A nanobody against a four helix bundle protein from Alcanivorax

An arginine on one helix of the target, a four helix bundle protein from Alcanivorax, lay where two loops of the starting nanobody met. Such a residue offers a partner three things: a backbone for hydrogen bonds, a long stem for packing and a positively charged tip.

Target sequence: MQVKGRACCKEVKSLARRYQNLRVWQAAMEMAEAAYGVVTHFPDSERFGLVQQMQRSALSVPSNIAEGYGRGGDVEFRRFLRIARGSLFELETQLIVAERLGYGSRADLEPLIEKVFALLSGMLRKLEGA

Starting nanobody: QVQLVESGGGMVQPGGSLRLSCAASGFTFSDYAMSWVRRAPGKGPEWVSTIFWTGRNKDYADSVKGRFTISRDNAKNTLYLQMNSLKPEDTALYYCAKGSDYRVYDFDYWGQGTQVTVSS

The predicted pose of the binder on its target:
């Protein structure tokens, strides 16, 4: 039996704050965690350079999603989703730089970046179609 | 067509174990959060556990934490629930549920359920 429906469990509401129920926010958090894992392999000479920049870019994505949600209204949410997308492109650029410098492969993080980009783009289309 | 088919239920004594499975088809399984929800006799649905798309992040209801383990095999499109130290209050119809395209705890498709009965 296939049942199409909405959330029906009161306990689920208590576990998920409203922005945390967003699929795009959860994917961005997973990507940020992975980015922190990736930069642990970089040389110590990058500790205050590329490591710090990539950590900032990675955290900016879920942070802007949450902030846009918290400001209320679709106009502000769309604006912050676009800011999050910009930070995602910045992170991707930094990852490509890291790979070209020989610090590691982008293979582990790239699929997570692509998932977040797809979810951001889908959310922006949903909100702009309203 | 989204299809979710649960199996592995049965009758067990208190303290026993069961492993539930949910075979998924009709969607890209690895793109979605998946959940177990149960319905005890005469009660409304109760969320049990959620596992996110890679299987790394997992959530549990307080009533099952430490006793149940959710897992997924994305290559086989299968969701699992390992239930240990079962209690009579775990008696319920257990459903496999798919998160929606935009919200992980909004369940848009459910299976038929598999019965778990824990009694002396």
């Amino acid at each position: 039996m296939q049942v199409k429906g909405r959330a029906c469990c009161k306990e689920v509401k208590s576990l998920a704050r409203r922005y945390q129920n967003l699929r795009v926010w959860q994917a961005a958090m997973e990507m940020a965690e992975a980015a922190y894992g990736v930069v642990t392999h970089f040389p110590d000479s990058e500790r205050f350079g590329l490591v710090q920049q990539m950590q900032r870019s990675a955290l900016s994505v879920p942070s802007n999603i949450a902030e846009g949600y918290g400001r209320g209204g679709d106009v502000e949410f769309r604006r912050f989703l676009r800011i999050a997308r910009g930070s995602l492109f910045e992170l991707e650029t930094q990852l490509i730089v890291a790979e070209r410098l020989g610090y590691g492969s982008r293979a582990d993080l790239e699929p997570l970046i692509e998932k977040v980009f797809a979810l951001l783009s889908g959310m922006l289309r949903k909100l702009e179609g309203a | 067509q989204v299809q979710l088919v649960e199996s592995g239920g049965g009758m067990v004594q208190p303290g026993g174990s069961l492993r539930l499975s949910c075979a998924a088809s009709g969607f890209t399984f690895s793109d979605y959060a998946m959940s177990w929800v149960r319905r005890a006799p005469g009660k409304g649905p109760e969320w049990v556990s959620t596992i996110f798309w890679t299987g790394r992040n997992k959530d549990y209801a307080d009533s099952v934490k430490g006793r149940f383990t959710i897992s997924r095999d994305n290559a086989k499109n299968t969701l699992y629930l390992q239930m240990n130290s079962l209690k009579p209050e775990d008696t319920a119809l257990y459903y496999c549920a798919k998160g929606s395209d935009y919200r992980v705890y909004d369940f848009d498709y459910w299976g038929q359920g598999t019965q778990v009965t824990v009694s002396s």

All structures and changes in binding described here came from computation, and none was measured. Residues are numbered sequentially along each chain, without an antibody numbering scheme.

In the starting model, that arginine, target R23, touched the binder's CDR1 and CDR3 loops. CDR3 also paired with the backbone of target N21, CDR2 reached target E30, and framework residues lay against the target's N-terminal stretch. Each step made substitutions in the incumbent, the best binder up to that point, and was judged against it.

Step 1. S100G+D101E+Y102F altered CDR3, where S100 grazed target R23, D101 and Y102 made backbone hydrogen bonds to it, and Y102 rested on target M123 and K126. Relative to the starting design, predicted binding improved, and the variant became the incumbent. E101 added a salt bridge to R23, while G100 and F102 kept their predecessors' contacts and a few contacts elsewhere lapsed. The longer acid plausibly reached the arginine's charge more easily, although its contribution was not isolated.

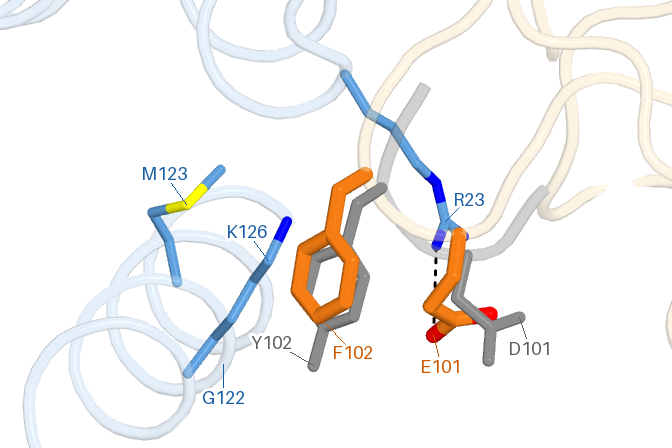
Y102F and D101E beside target R23, G122, M123 and K126, with old side chains gray, new ones orange and target residues blue. These views use one predicted model apiece and draw its polar contacts as dashes; the discussion ignores those that don't recur across predictions.

Step 2. F52S+N57H+D106T replaced a ring lying on target Q26, an asparagine brushing target E30 and E33, and an aspartate bonded to target R6 and N21. The predicted hold on the target tightened greatly, and all three substitutions were carried forward. In CDR2, S52 hydrogen-bonded to E30, while H57 leaned on E30 and bonded to E33. T106 gave up the aspartate's bonds, and binder W53 ceased packing against target R23, Q26 and A27. The new polar contacts around the target's acids were a likely source of the gain.

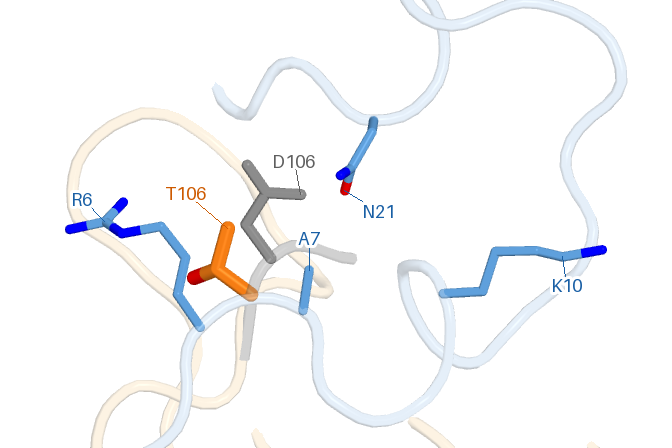
D106T with target R6, A7, K10 and N21.

Step 3. E101M+D108E+Y109T changed the salt-bridge partner of target R23, an aspartate skimming target V3 through R6, and a tyrosine against target K4. For this set, predicted binding was much lower, and the incumbent stayed. The variant could not be placed reliably on the target. Methionine cannot form a salt bridge with arginine, which may have been part of the cost.

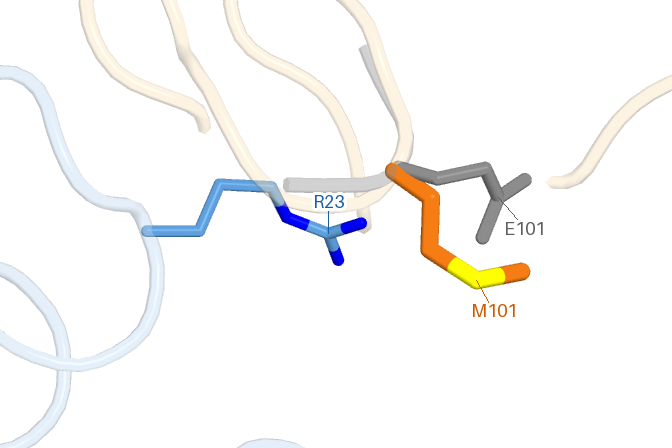
E101M with target R23.

Step 4. R56Y+G100Y+F107Q involved R56, at the fringe of the patch around target E30, G100, which grazed target R23, and F107, which rested on target V12. In this variant, computed recognition was far poorer than in the incumbent. No dependable pose emerged. Crowding at position 100 or the loss of a nonpolar partner for V12 could have contributed.

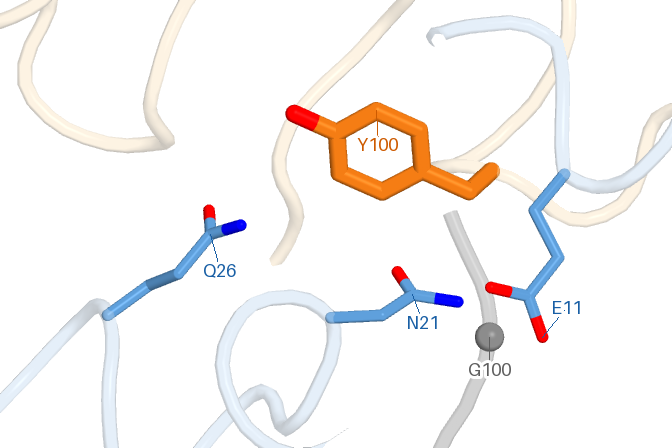
G100Y, overlaid on the earlier design's pose, with target E11, N21 and Q26.

Step 5. W53D exchanged the CDR2 tryptophan that lay against target L112 and K115. Relative to the incumbent, predicted binding deteriorated sharply. D53 formed a salt bridge with K115, and binder R56 formed one with target E30, but binder D31 lost its bonds to K115 and S52 lost its bond to E30. The new charge pairs apparently could not make up for those bonds and for a broad ring covering the leucine and the lysine's stem.

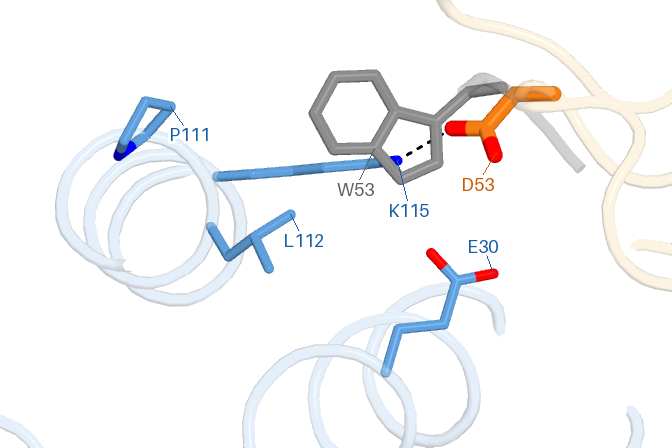
W53D with target E30, P111, L112 and K115.

Step 6. S52D+W53V+F107Y changed the serine bonded to target E30, the tryptophan on target L112 and K115, and the ring on target V12. With these substitutions, the modelled hold loosened greatly. There was no trustworthy structure to inspect, but an acid beside E30 would be expected to repel it, and valine offers much less surface than tryptophan.

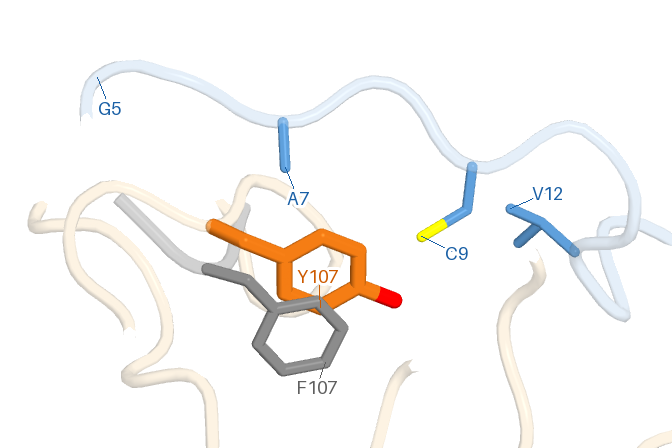
F107Y with target G5, A7, C9 and V12.

Step 7. R103S+V104A+Y109W fell in CDR3. R103 had leaned on target N21, V104 had paired with that residue's backbone while touching target R23 and Q26, and Y109 had met target K4. For this combination, predicted binding was far lower. The binder's placement was uncertain, so thinner packing around N21 remained only a possible explanation.

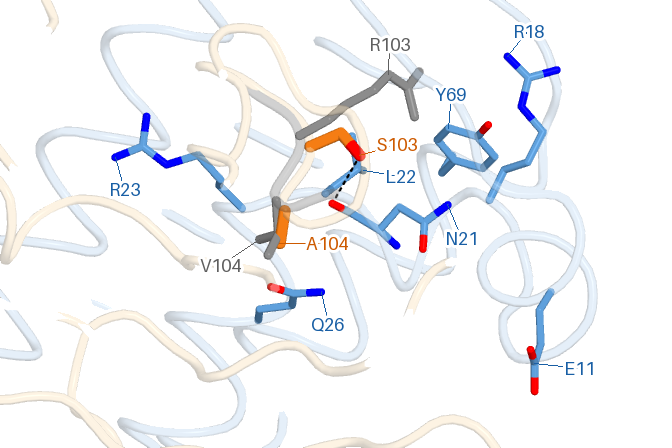
V104A and R103S with target E11, R18, N21, L22, R23, Q26 and Y69.

Step 8. Y32G+S52K+V104I replaced the CDR1 ring on target R23, the serine bonded to target E30, and the valine touching target N21, R23 and Q26. In this variant, predicted recognition fell far below the incumbent's. I104 preserved the valine's contacts, but G32 had no stable contact, K52 engaged Q26 instead of E30, and binder E101 lost its salt bridge to R23. The contacts thus pointed toward positions 32 and 52, without separating their effects.

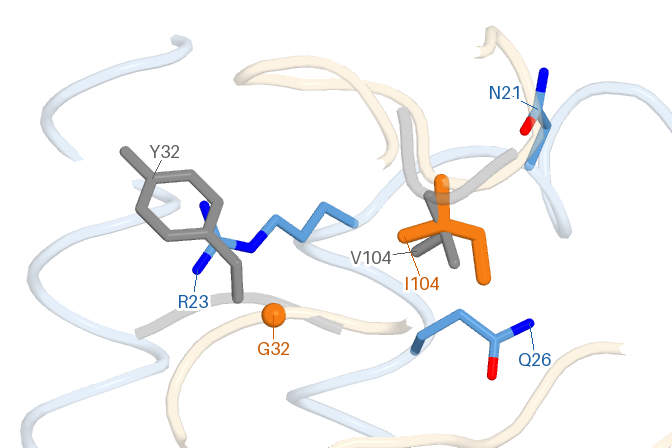
V104I and Y32G with target N21, R23 and Q26.

Step 9. T106Y+F107Y+Y109I altered residues that, respectively, brushed target R6, rested on target V12 and lay against target K4. Relative to the incumbent, computed binding deteriorated severely. No reliable pose was available to explain why. F107Y also appeared in step 6, so a hydroxyl may be unwelcome near V12, though it was never tried alone.

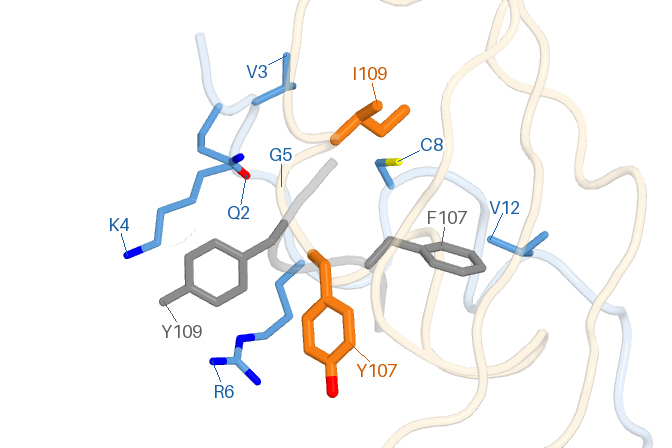
Y109I and F107Y, overlaid on the earlier design's pose, with target Q2 through R6, C8 and V12.

Step 10. S52F+F102Y+R103E restored two starting residues and reversed a charge. S52 had bonded to target E30, F102 had contacted target R23, G122, M123 and K126, and R103 had touched target N21. The predicted hold loosened. Y102 and E103 kept most of the old contacts, whereas F52 lay on target Q26 with no bond to E30. Binder W53 returned to target R23, Q26 and A27, and binder D31 lost its salt bridge to target K115, suggesting that bulk at position 52 changed how CDR2 sat.

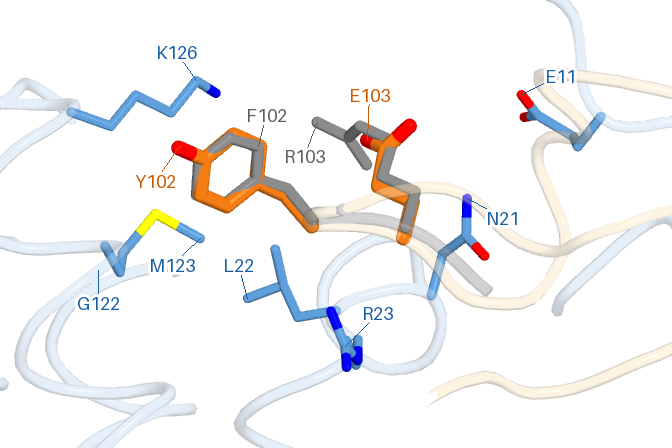
F102Y and R103E with target E11, N21, L22, R23, G122, M123 and K126.

Step 11. S52G+T54V+R56S exchanged the two CDR2 hydroxyl residues bonded to target E30, along with an arginine in slight contact nearby. For this set, predicted binding was much lower. The complex could not be modelled with confidence. Neither glycine nor valine has a side-chain hydrogen-bond donor, so E30 was plausibly left short of partners.

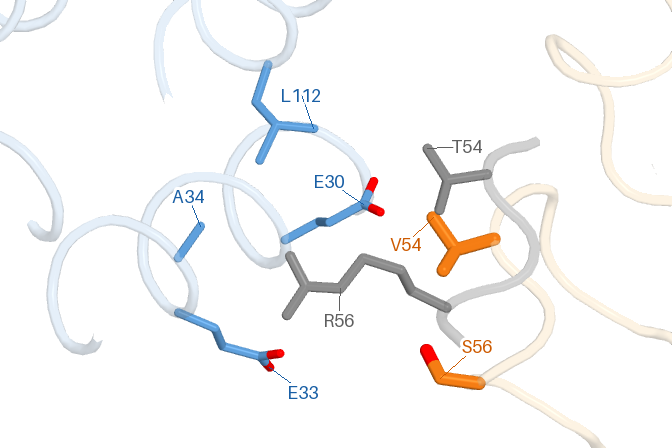
T54V and R56S with target E30, E33, A34 and L112.

Step 12. D31Q+W53D+D108F changed the CDR1 aspartate bonded to target R23 and K115, the tryptophan on target L112 and K115, and an aspartate skimming the target's N-terminus. In this variant, computed recognition was far poorer than in the incumbent. No pose was secure. W53D had been very costly alone, so little could be inferred about its companions.

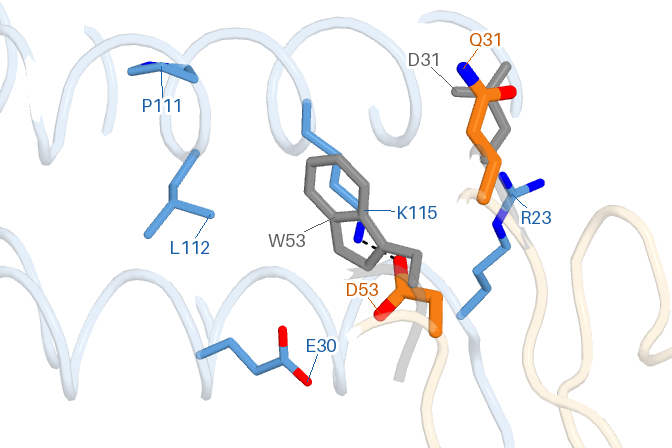
W53D and D31Q with target R23, E30, P111, L112 and K115.

Step 13. S52Y+Y105L+D108E replaced the serine bonded to target E30, a CDR3 tyrosine against target K13, L15 and N21, and the lightly engaged D108. Relative to the incumbent, predicted binding deteriorated greatly. L105 kept the backbone bond to N21 and touched target V12, but not K13 or L15, while E108 remained peripheral. Y52 lay on target Q26, with the same shift of binder W53 and loss of the D31 salt bridge as in step 10. A ring at position 52 again seemed to reseat CDR2, though the smaller residue at 105 may also have mattered.

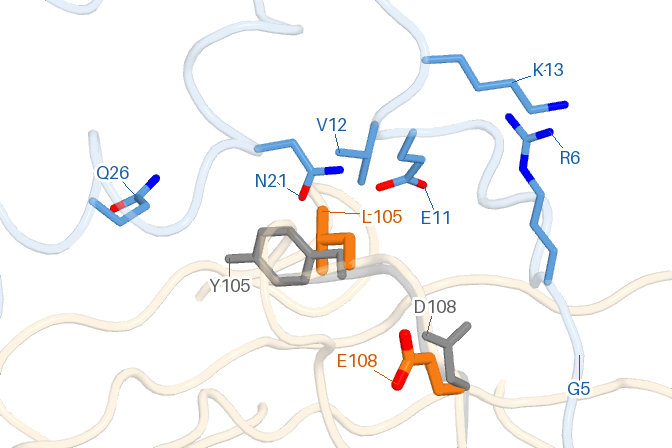
Y105L and D108E with target G5, R6, E11, V12, K13, N21 and Q26.

Step 14. Y105S changed only the tyrosine that lay on target K13, L15 and N21 and made a backbone bond to N21. With this substitution, the predicted hold loosened drastically. The binder had no well-defined placement. Since serine retains both a backbone and a hydroxyl, the ring's bulk and reach were probably what this part of the target required.

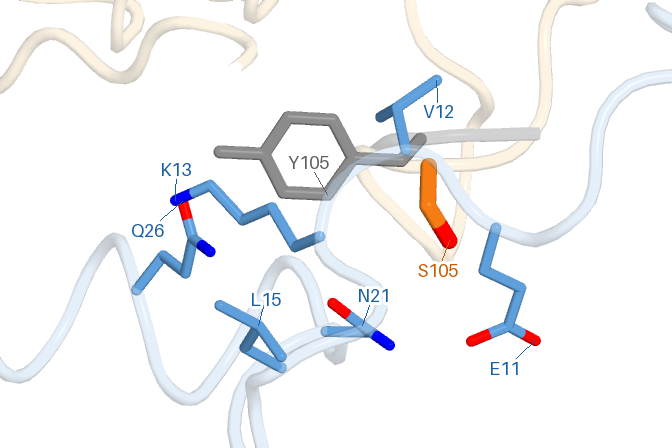
Y105S with target E11, V12, K13, L15, N21 and Q26.

Step 15. Y32W enlarged the CDR1 ring resting on target R23. For this substitution, predicted binding was lower. W32 still lay against the arginine, but the salt bridge from binder E101 disappeared, as it had in the G32 variant of step 8. Tyrosine may have been the size that best positioned R23 for that acid.

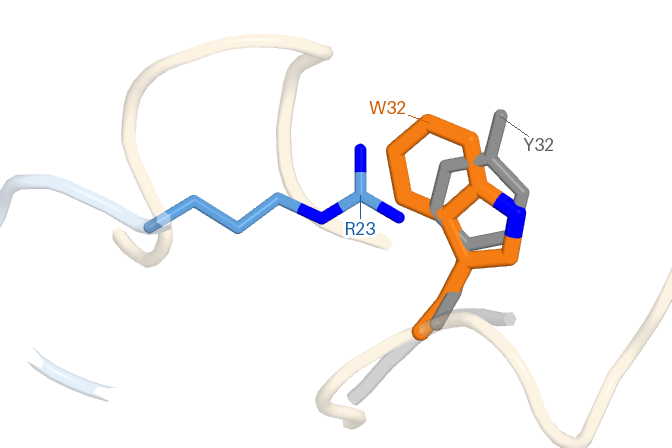
Y32W with target R23.

Step 16. F102K+Y105Q+F107N put polar residues in place of three CDR3 rings, which had covered target G122, M123 and K126, target K13, L15 and N21, and target V12, respectively. In this variant, predicted recognition was far poorer than in the incumbent. No credible pose resulted. Lost aromatic packing was a likely cause, in keeping with step 14, and the new lysine may also have been repelled by K126.

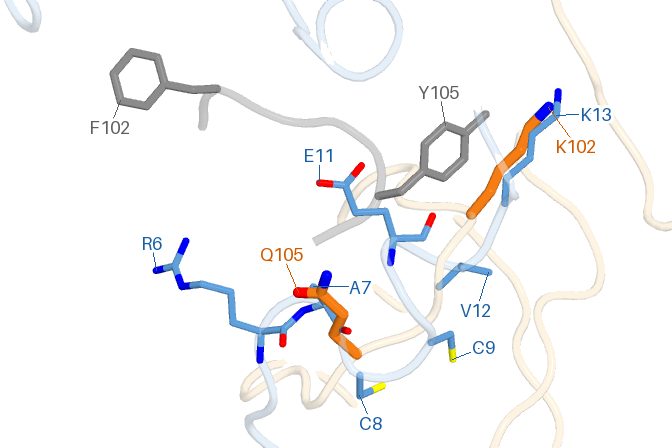
Y105Q and F102K, overlaid on the earlier design's pose, with target R6 through C9 and E11 through K13.

Step 17. T106D returned the starting aspartate to a CDR3 position where threonine only brushed target R6. Relative to the incumbent, predicted binding improved, and the substitution was kept. D106 itself merely grazed target N21, but binder W47 gained packing against target C9, and binder Y105 against target V12. Its own contacts did not explain the gain, which may have been indirect. The result also suggested that the advance in step 2 had come from the CDR2 pair, despite D106T.

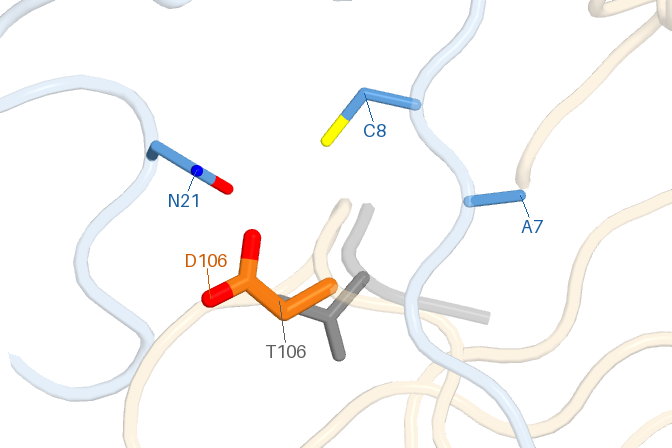
T106D with target A7, C8 and N21.

Step 18. R56F+V104K+Y105Q changed the arginine skirting target E30, A34 and L112, and both residues with backbone bonds to target N21. V104 had also touched target R23 and Q26, and Y105 target V12 and A16. With these substitutions, the predicted hold loosened greatly, and the incumbent stayed. The pose was unresolved, but a lysine next to R23 and the missing ring at 105 were both plausible liabilities.

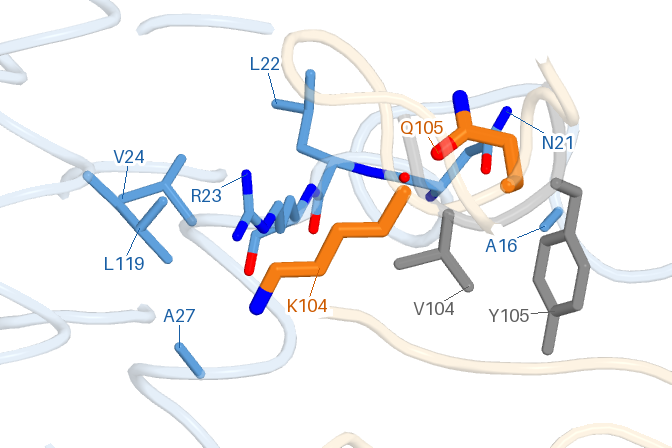
Y105Q and V104K, overlaid on the earlier design's pose, with target A16, N21 through V24, A27 and L119.

The best design overall was that of step 17, which differed from the start by F52S+N57H+S100G+D101E+Y102F. Its predicted binding was far better than the starting design's, and its interface was modelled with confidence.

Final nanobody: QVQLVESGGGMVQPGGSLRLSCAASGFTFSDYAMSWVRRAPGKGPEWVSTISWTGRHKDYADSVKGRFTISRDNAKNTLYLQMNSLKPEDTALYYCAKGGEFRVYDFDYWGQGTQVTVSS

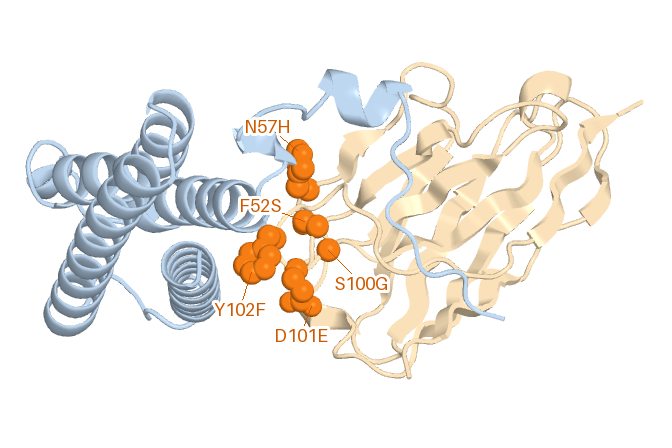
The whole final complex, with the target pale blue, the binder pale orange and side chains that differ from the start as orange spheres.

The predictions favored a binder that surrounded target R23 with a tyrosine at position 32, a glutamate at 101 and backbone pairing from 102, while the backbone at 104 and 105 held target N21. They favored small hydroxyl residues at 52 and 54 facing target E30, an aspartate at 31 for target K115, and aspartate over threonine at 106. Aromatic side chains supplied much of the packing. Single substitutions supported W53 on target L112 and K115, and Y105 beside target V12, A16 and N21. The evidence for F102 and F107 came only from combined changes, and the framework contacts of W47 and W110 went untested.

The clearest things to avoid were small polar replacements for the rings at 53 and 105, even when a new salt bridge formed, and a larger ring at 32. Less directly, the predictions also disfavored bulk or charge at 52 and added polarity at 107.